# Fitting a helical minibinder to a pyridoxamine 5'-phosphate oxidase family protein

The site on this alphaproteobacterial protein poses a problem of mixed chemistry. Oily side chains that favor burial lie among charged and polar groups, which give up their water readily only when offered a suitable partner. A 94-residue minibinder must accommodate both.

Target sequence: MDEQLLDQIKRILATGKDMTIATIRDDGFPQATTVSYVSDGMNIYFGCDLNAQKARNISRNNKVSLTIDLDYTDWNEIEGVSMAALAERITDPDEMQHMGQLMLEKFPQVASLIPDDPDTLTIIKVTPKVVSVLDYSKGFGHTDLVEL

Starting binder: GGGPEDTPLQAELKALEKALAEAESDEALLKNFAKDKNEDEAEQTADLEEAGELTEEKREKYERRKRKRKEAVKEAKEVVDPLKKEVEEVEALL

A model of the two together, with the target as the first chain:
């Protein structure tokens, strides 16, 4: 396991604000949505309504894909990740509270806009399985692959 | 912030450009958040209406949330626009 790549992945997750996540509809077509997320090490979290299509997709099929692309001003600075991952609804109140605290710390402006509906508020945990790390500072189009 | 060799105007421009980039990033985040939640709630509204389960209470709840998100995006733009003007004004002096 390349510890420098793992540290890079964690930094990209901590730096990014939005991710595009693809989930699988019941008709087999992907649904791609851009969501705000927080991270804790390699773990990724986002909130949604239990009745949202992406939440229903994940409950049926927990295999997801996502990208996080950091902002850049020079093409030689392009950096980001593309990954295959597993998504699951979390139900542990302590983990939910921890995710809420991470959201408040990272996005105080968004925290007040999150619906406070305890019956349908759902938190999704996303665990990476295969990560492609894009890092153009190592050469145009440079990609490293990490299996977890 | 400015580098050790920047003139006062160049240092000011760098600080303003940093502040503008941060404000633009916050605006984009709020726009994306609003888009995601508005789309989810539009889907839910359509499902409830088709099932004959869309109450006035639920409709008002979704409309109130939509208005709050719209106002937050507007407030973020009100931070961005003056910074853009300040950047243009400093650039014109250089």
């Amino acid at each position: 396991m390349d510890e420098q790549l793992l540290d890079q992945i964690k930094r990209i997750l901590a730096t990014g604000k939005d991710m595009t996540i693809a989930t699988i509809r019941d008709d087999g077509f992907p649904q791609a949505t851009t969501v705000s997320y927080v991270s804790d090490g390699m773990n990724i979290y986002f909130g949604c309504d239990l009745n949202a299509q992406k939440a229903r997709n994940i409950s049926r099929n927990n295999k997801v894909s996502l990208t996080i692309d950091l902002d850049y001003t020079d093409w030689n600075e392009i950096e980001g990740v593309s990954m295959a991952a597993l998504a699951e609804r979390i139900t542990d109140p302590d983990e939910m509270q921890h995710m809420g605290q991470l959201m408040l710390e990272k996005f105080p402006q968004v925290a007040s806009l999150i619906p406070d509906d305890p019956d349908t508020l759902t938190i999704i945990k996303v665990t990476p399985k295969v990560v492609s790390v894009l890092d153009y500072s190592k050469g145009f189009g440079h990609t490293d692959l990490v299996e977890l | 912030g400015g580098g050790p060799e920047d003139t006062p105007l160049q240092a000011e421009l760098k600080a303003l450009e940093k502040a503008l980039a941060e404000a633009e990033s916050d605006e984009a985040l709020l726009k994306n958040f609003a888009k995601d939640k508005n789309e989810d709630e539009a889907e839910q509204t359509a499902d409830l209406e088709e099932a004959g389960e869309l109450t006035e209470e639920k409709r008002e709840k979704y409309e109130r949330r939509k208005r709050k998100r719209k106002e937050a995006v507007k407030e973020a733009k009100e931070v961005v626009d003056p910074l853009k003007k300040e950047v243009e004004e400093v650039e014109a002096l250089l």

All structures and changes in binding here come from prediction rather than experiment. Each variant is made from, and compared with, the template, meaning the best design so far. Swapped residues belong to the binder, and the partners they contact belong to the target.

## Gln44Ile

Problem: Gln44, on the binder's first helix, rests against target Asp49. What is the verdict on Gln44Ile?

Solution: Predicted to be beneficial, so this becomes the template. Ile44 keeps Asp49 and also reaches Asn51 and Ala52. Its branched hydrocarbon probably covers this loop more snugly than a flexible amide does.

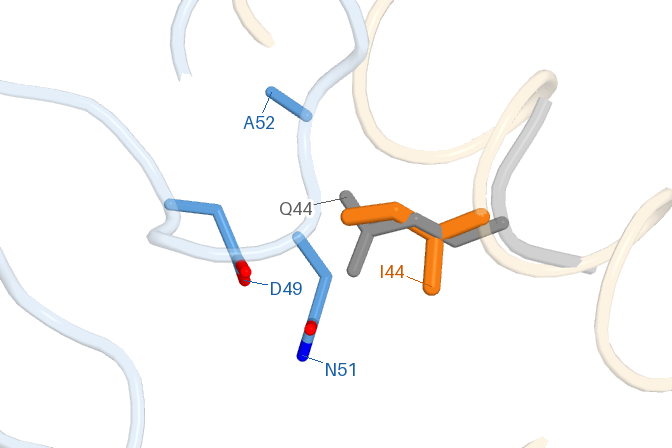
Gln44Ile beside target Asp49, Asn51 and Ala52, with the old side chain gray, the new one orange and target residues blue. Only one of the repeated predictions is pictured each time, with dashes for its possible hydrogen bonds; the discussion ignores those that don't recur across predictions.

## Asp36His

Problem: Asp36, midway along the first helix, forms a salt bridge with target Lys54. Does histidine here cost any binding?

Solution: No predicted cost; binding holds, and the template stays. His36 hydrogen-bonds to Asp18 and lies against Thr34. These contacts may offset the lost bridge, although others shift too.

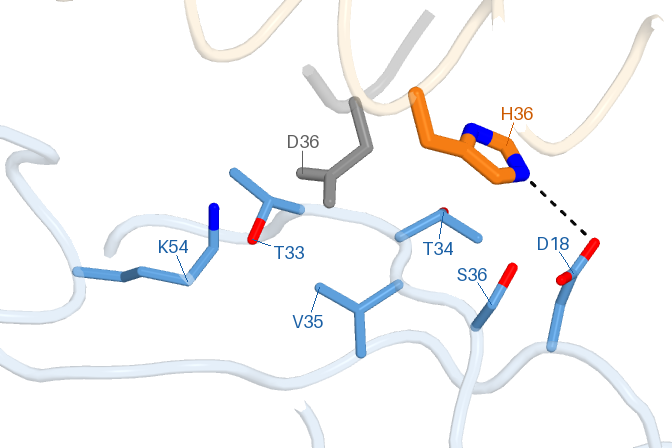
Asp36His with target Asp18, Thr34 and Lys54.

## Asp26Asn, Leu29Gln, Asn32Asp, Arg65Lys

Problem: Asp26 hydrogen-bonds to target Gln109, and Asn32 to Asp18. Leu29 touches Lys17, Phe107 and Gln109, while Arg65, on the second helix, leans on Pro115. Is this set of swaps neutral?

Solution: No, it is predicted to be strongly detrimental and is dropped. The binder cannot be placed reliably, so explanations are guesses: Asp32 could repel Asp18, and Gln29 may suit Phe107 poorly.

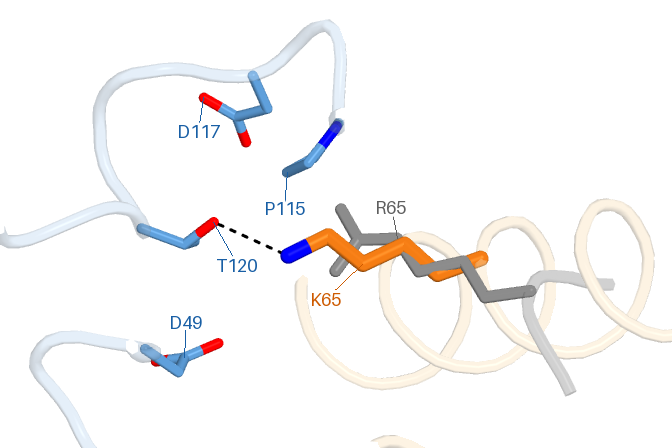
Arg65Lys with target Asp49, Pro115, Asp117 and Thr120.

## Gly3Ser, Leu29Phe, Lys70Arg, Val79Thr

Problem: Of these residues, only Leu29 keeps steady contact, with target Lys17, Phe107 and Gln109. Do the swaps affect binding at all?

Solution: Not really; the prediction is neutral and the template stands. Phe29 retains Phe107 and Gln109 and trades Lys17 for target Ser36 and Val110. There seems to be room for a ring, without an evident reward.

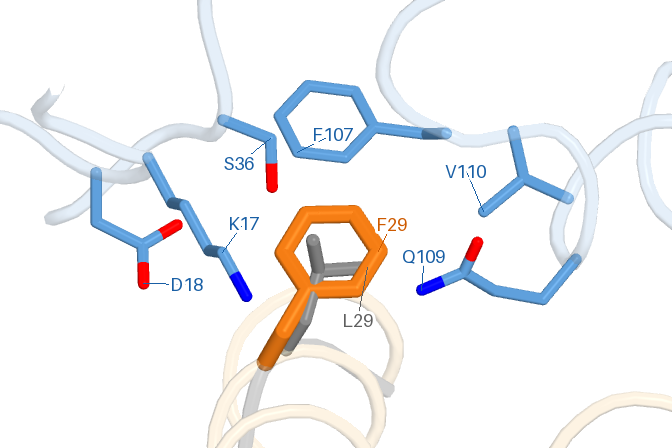
Leu29Phe with target Lys17, Ser36, Phe107, Gln109 and Val110.

## Phe33Met, Asp36His, Asp47Gln, Arg65Phe

Problem: Phe33 sits against target Val110 and Leu113, and Arg65 against Pro115. Asp36 pairs with Lys54, and Asp47 with Arg56. Does this variant gain or lose affinity?

Solution: Neither, as modelled, so it is set aside. The binder shifts position. Met33 holds its nonpolar partners and adds target Ser36, His36 meets Thr34, and Phe65 stays on Pro115. Gln47 hydrogen-bonds to Gln53 and Arg56, perhaps compensating for its lost charge.

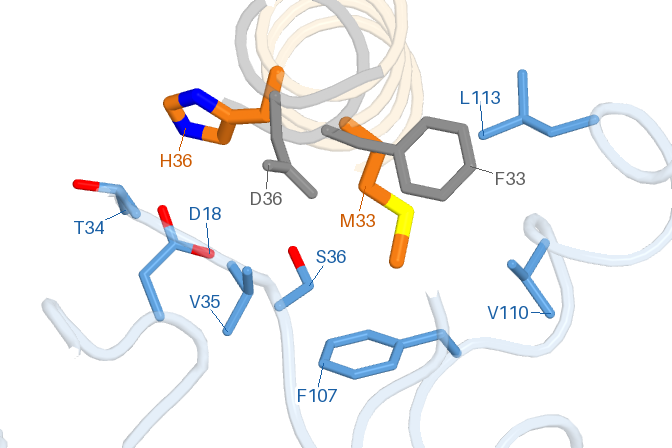
Phe33Met and Asp36His with target Thr34, Ser36, Val110 and Leu113.

## Asp36Arg, Asp40Glu, Glu43Lys, Arg65Lys

Problem: Asp36 and Asp40 pair with target Lys54, and Asp40 also touches Ala52. Glu43 hydrogen-bonds to Gln31 and the Gln53 backbone; Arg65 contacts Pro115. Say whether these swaps raise binding.

Solution: They don't; predicted binding falls sharply, and the template remains. Arg36 and Lys65 form salt bridges with Asp18 and Asp49, and Glu40 keeps Lys54, but Lys43 finds no steady partner. Reversing negative charges near target Lys54 and Arg56 may outweigh the new pairings.

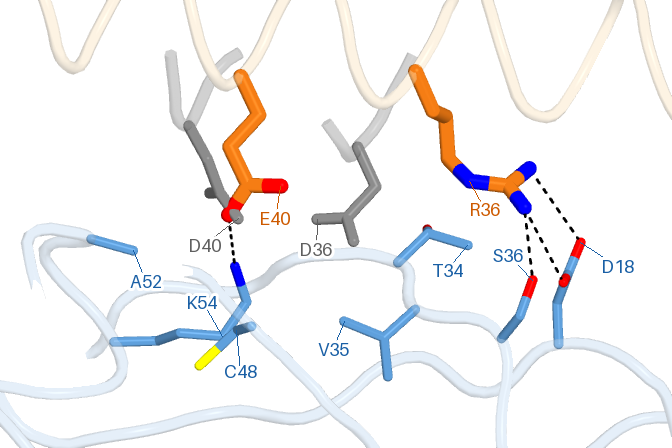
Asp36Arg and Asp40Glu with target Asp18, Thr34, Ala52 and Lys54.

## Leu29Ala, Asn32Gln, Asp36Arg, Asp47Asn

Problem: Leu29 lies against target Lys17, Phe107 and Gln109, and Asn32 bonds to Asp18. Asp36 and Asp47 pair with Lys54 and Arg56. What is the verdict?

Solution: Detrimental in the prediction, and not kept. Ala29 only grazes Gln109, Gln32 loses steady contact, and Asn47 gives up Arg56. Arg36 again pairs with Asp18. Alanine is probably too small to cover Phe107, though any of the swaps could contribute.

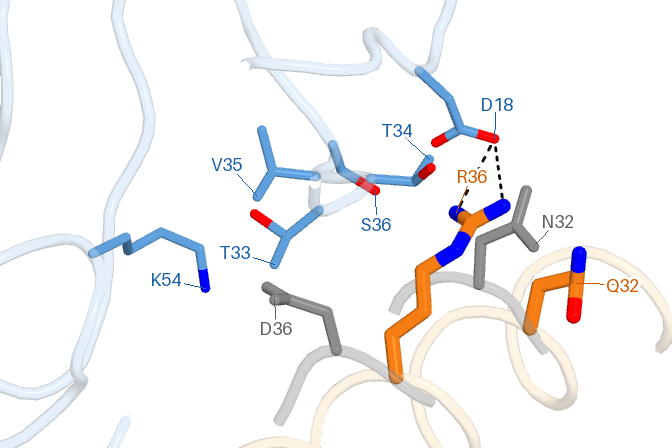
Asp36Arg and Asn32Gln with target Asp18, Thr34 and Lys54.

## Ser25Glu, Asp36His, Glu43Leu, Lys68Phe

Problem: Ser25 hydrogen-bonds to target Lys17, and Glu43 to Gln31 and Gln53. Asp36 pairs with Lys54, while Lys68 skims Leu113. Do these swaps cost any binding?

Solution: Yes, a large loss is predicted, and the variant is discarded. Glu25 forms a salt bridge with Lys17 and His36 meets Thr34, but Leu43 and Phe68 make only glancing contact. Leucine cannot hydrogen-bond through its side chain and may be ill-suited to these polar neighbors, though its effect is not isolated.

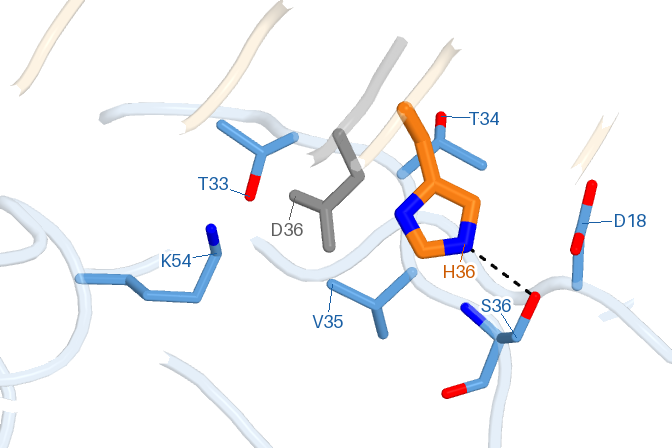
Asp36His with target Asp18, Thr34 and Lys54.

## Asp26Ser

Problem: Asp26, early in the first helix, hydrogen-bonds to target Gln109. Is serine a neutral replacement?

Solution: Yes, it is computed to be neutral, leaving the template unchanged. Ser26 preserves the bond, which suggests that this neutral amide needs no charged partner.

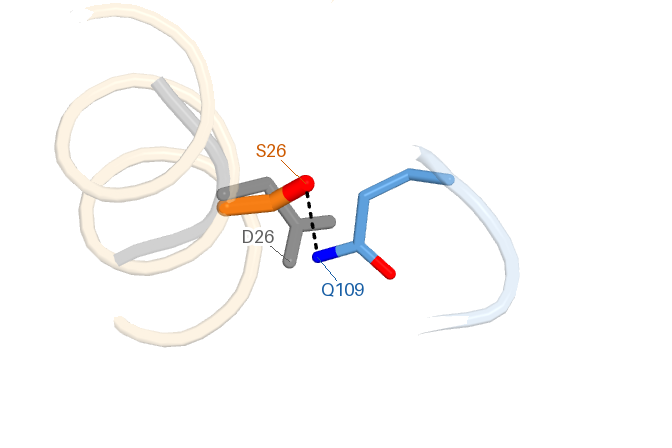
Asp26Ser with target Gln109.

## Ser25Gln, Asp36Leu, Lys37Arg, Asp47Asn

Problem: Ser25 hydrogen-bonds to target Lys17, and Lys37 to the backbone of target Gly47. Asp36 and Asp47 pair with Lys54 and Arg56. Do these swaps do anything to binding?

Solution: Hardly anything is predicted, so the template stays. Leu36 settles on Thr34, while Gln25, Arg37 and Asn47 touch the target only lightly. Binder Tyr62 now engages Asp49, which may offset the lost polar links.

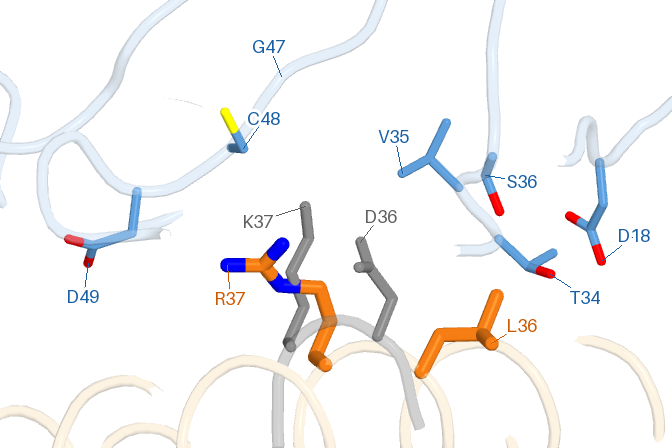
Asp36Leu and Lys37Arg with target Thr34, Gly47, Cys48 and Asp49.

## Leu30Val, Lys37Arg, Glu39Arg, Arg65Lys

Problem: Leu30 touches target Gln109, Lys37 bonds to the Gly47 backbone, Glu39 brushes Gln31 and Thr33, and Arg65 rests on Pro115. Is affinity gained or lost?

Solution: Neither gain nor loss is predicted, and nothing carries forward. Val30 and Arg37 keep their partners, while Lys65 loosens. Arg39 lies against target Thr33 but near the like charge of Lys54, and binder Glu43 loses its hydrogen bonds. The contacts do not explain why binding holds.

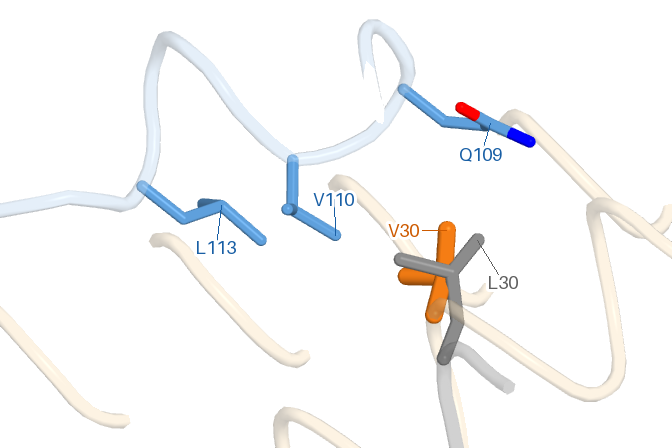
Leu30Val with target Gln109, Val110 and Leu113.

## Phe33Tyr

Problem: Phe33 lies against target Val110 and Leu113. Say whether tyrosine raises binding.

Solution: It doesn't; predicted binding is flat, and phenylalanine stays. Tyr33 touches the same residues and gains no hydrogen bond, so the ring presumably does the work.

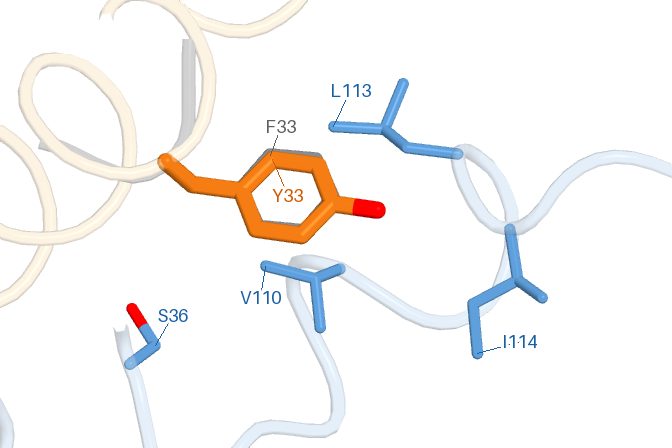
Phe33Tyr with target Ser36, Val110, Leu113 and Ile114.

## Ser25Asp, Leu29His, Glu43Thr, Lys68Met

Problem: Ser25 bonds to target Lys17, and Leu29 touches Lys17, Phe107 and Gln109. Glu43 bonds to Gln31 and Gln53, and Lys68 skims Leu113. What is the verdict?

Solution: Predicted to be neutral, and not adopted. Asp25 pairs with Lys17 but approaches target Asp71. His29 keeps Phe107 and hydrogen-bonds to target Ser36 and Gln109. Thr43 disengages and Met68 remains peripheral. Gains at position 29 may balance the loss at 43.

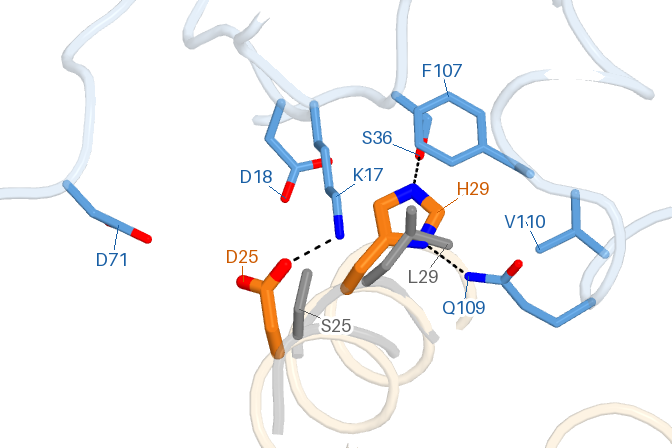
Leu29His and Ser25Asp with target Lys17, Ser36, Asp71, Phe107 and Gln109.

## Thr7Ser, Leu29Thr, Asp36His, Arg65Tyr

Problem: Thr7, in a loop, has no steady partner. Leu29 touches target Lys17, Phe107 and Gln109, Asp36 pairs with Lys54, and Arg65 rests on Pro115. Do these swaps cost any binding?

Solution: No, the variant gains predicted binding and becomes the template, with all its swaps. Thr29 hydrogen-bonds to Lys17 while still touching Phe107 and Gln109; its hydroxyl and methyl plausibly suit this mixed patch. His36 meets Thr34, Tyr65 lies on Pro115, and Ser7 stays free. Binder Lys61 and Tyr62 gain bonds to Thr120 and Asp49. Asp36His was neutral alone, and no single swap can claim the gain.

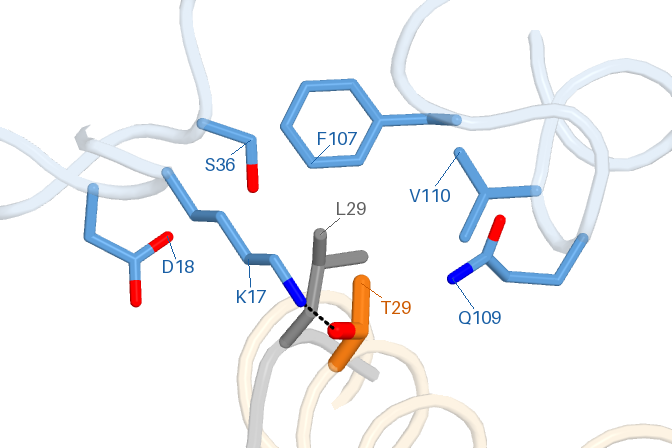
Leu29Thr with target Lys17, Phe107 and Gln109.

## Tyr62Arg

Problem: Tyr62, on the second helix, lies against target Asp49 and hydrogen-bonds to it and to Asn51. Is arginine a neutral replacement?

Solution: No, it is predicted to be detrimental, so tyrosine stays. Arg62 forms a salt bridge with Asp49 but gives up the close packing and Asn51, and binder Lys61 loses Thr120. A rigid ring with a hydroxyl apparently fits this loop better than a flexible charge.

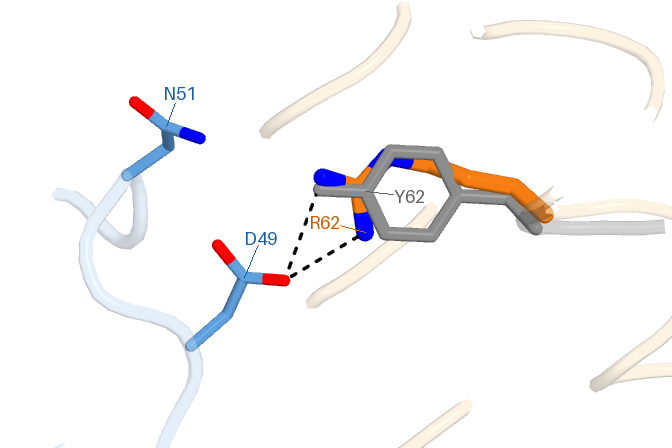
Tyr62Arg with target Asp49 and Asn51.

## Leu30Phe, Phe33Met, Glu43Ala, Arg69Glu

Problem: Leu30 touches target Gln109 and Val110, Phe33 covers Val110, Leu113 and Ile114, and Arg69 leans on Leu113. Glu43 bonds to Gln31 and Gln53. Do these swaps affect binding?

Solution: Yes, they weaken it in the prediction and are dropped. Phe30 trades Val110 for Ser112 and Leu113, Met33 trades Ile114 for target Ser36 and Phe107, and Glu69 keeps Leu113. Ala43 disengages, while binder Thr29 and Lys37 lose their hydrogen bonds. These polar losses together may explain the decline.

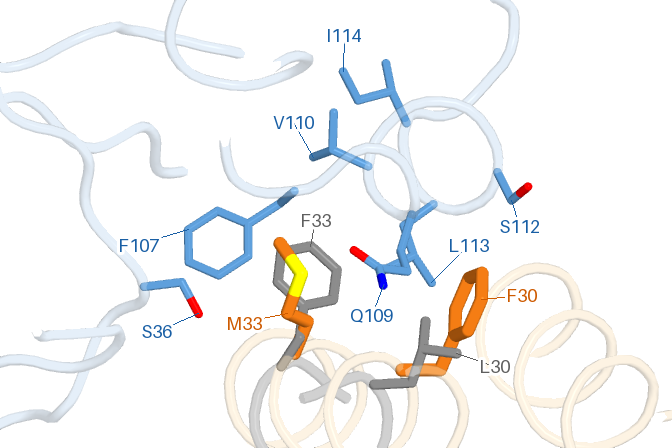
Phe33Met and Leu30Phe with target Phe107, Gln109, Val110, Leu113 and Ile114.

## What this target wants

The best design carries Thr7Ser, Leu29Thr, Asp36His, Gln44Ile and Arg65Tyr. Its interface is modelled with confidence, and it is predicted to bind far better than the starting binder.

Final binder: GGGPEDSPLQAELKALEKALAEAESDEATLKNFAKHKNEDEAEITADLEEAGELTEEKREKYERYKRKRKEAVKEAKEVVDPLKKEVEEVEALL

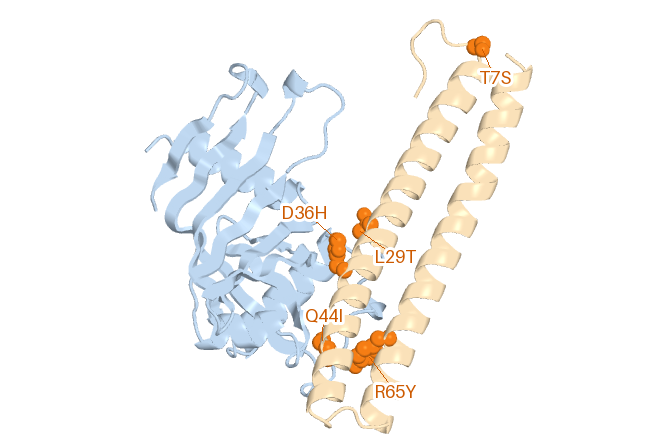
The final complex, with the target pale blue, the binder pale orange and side chains that differ from the start as orange spheres.

The predictions favor nonpolar cover for the target's Val110, Leu113 and Ile114, supplied by binder Leu30 and a ring at 33. Position 29 appears to need enough side chain to reach Phe107, with threonine also bonding to Lys17. Tyr65 and His36 rest on Pro115 and Thr34, though both positions tolerate alternatives.

The clearest preferences, each from a lone swap, concern the target's Asp49 loop: isoleucine over glutamine at binder position 44, and tyrosine over arginine at 62. Around them, the favored design keeps Asp40 and Asp47 facing Lys54 and Arg56, with hydrogen bonds from Ser25, Asp26, Lys37, Glu43 and Lys61.

The predictions argue for caution with arginine at 36, alanine or glutamine at 29, replacement of Asn32, and lysine, leucine or alanine at 43, although these appear only in combined swaps. They also warn against choosing a residue just for a salt bridge, since several variants gain one and still lose predicted binding.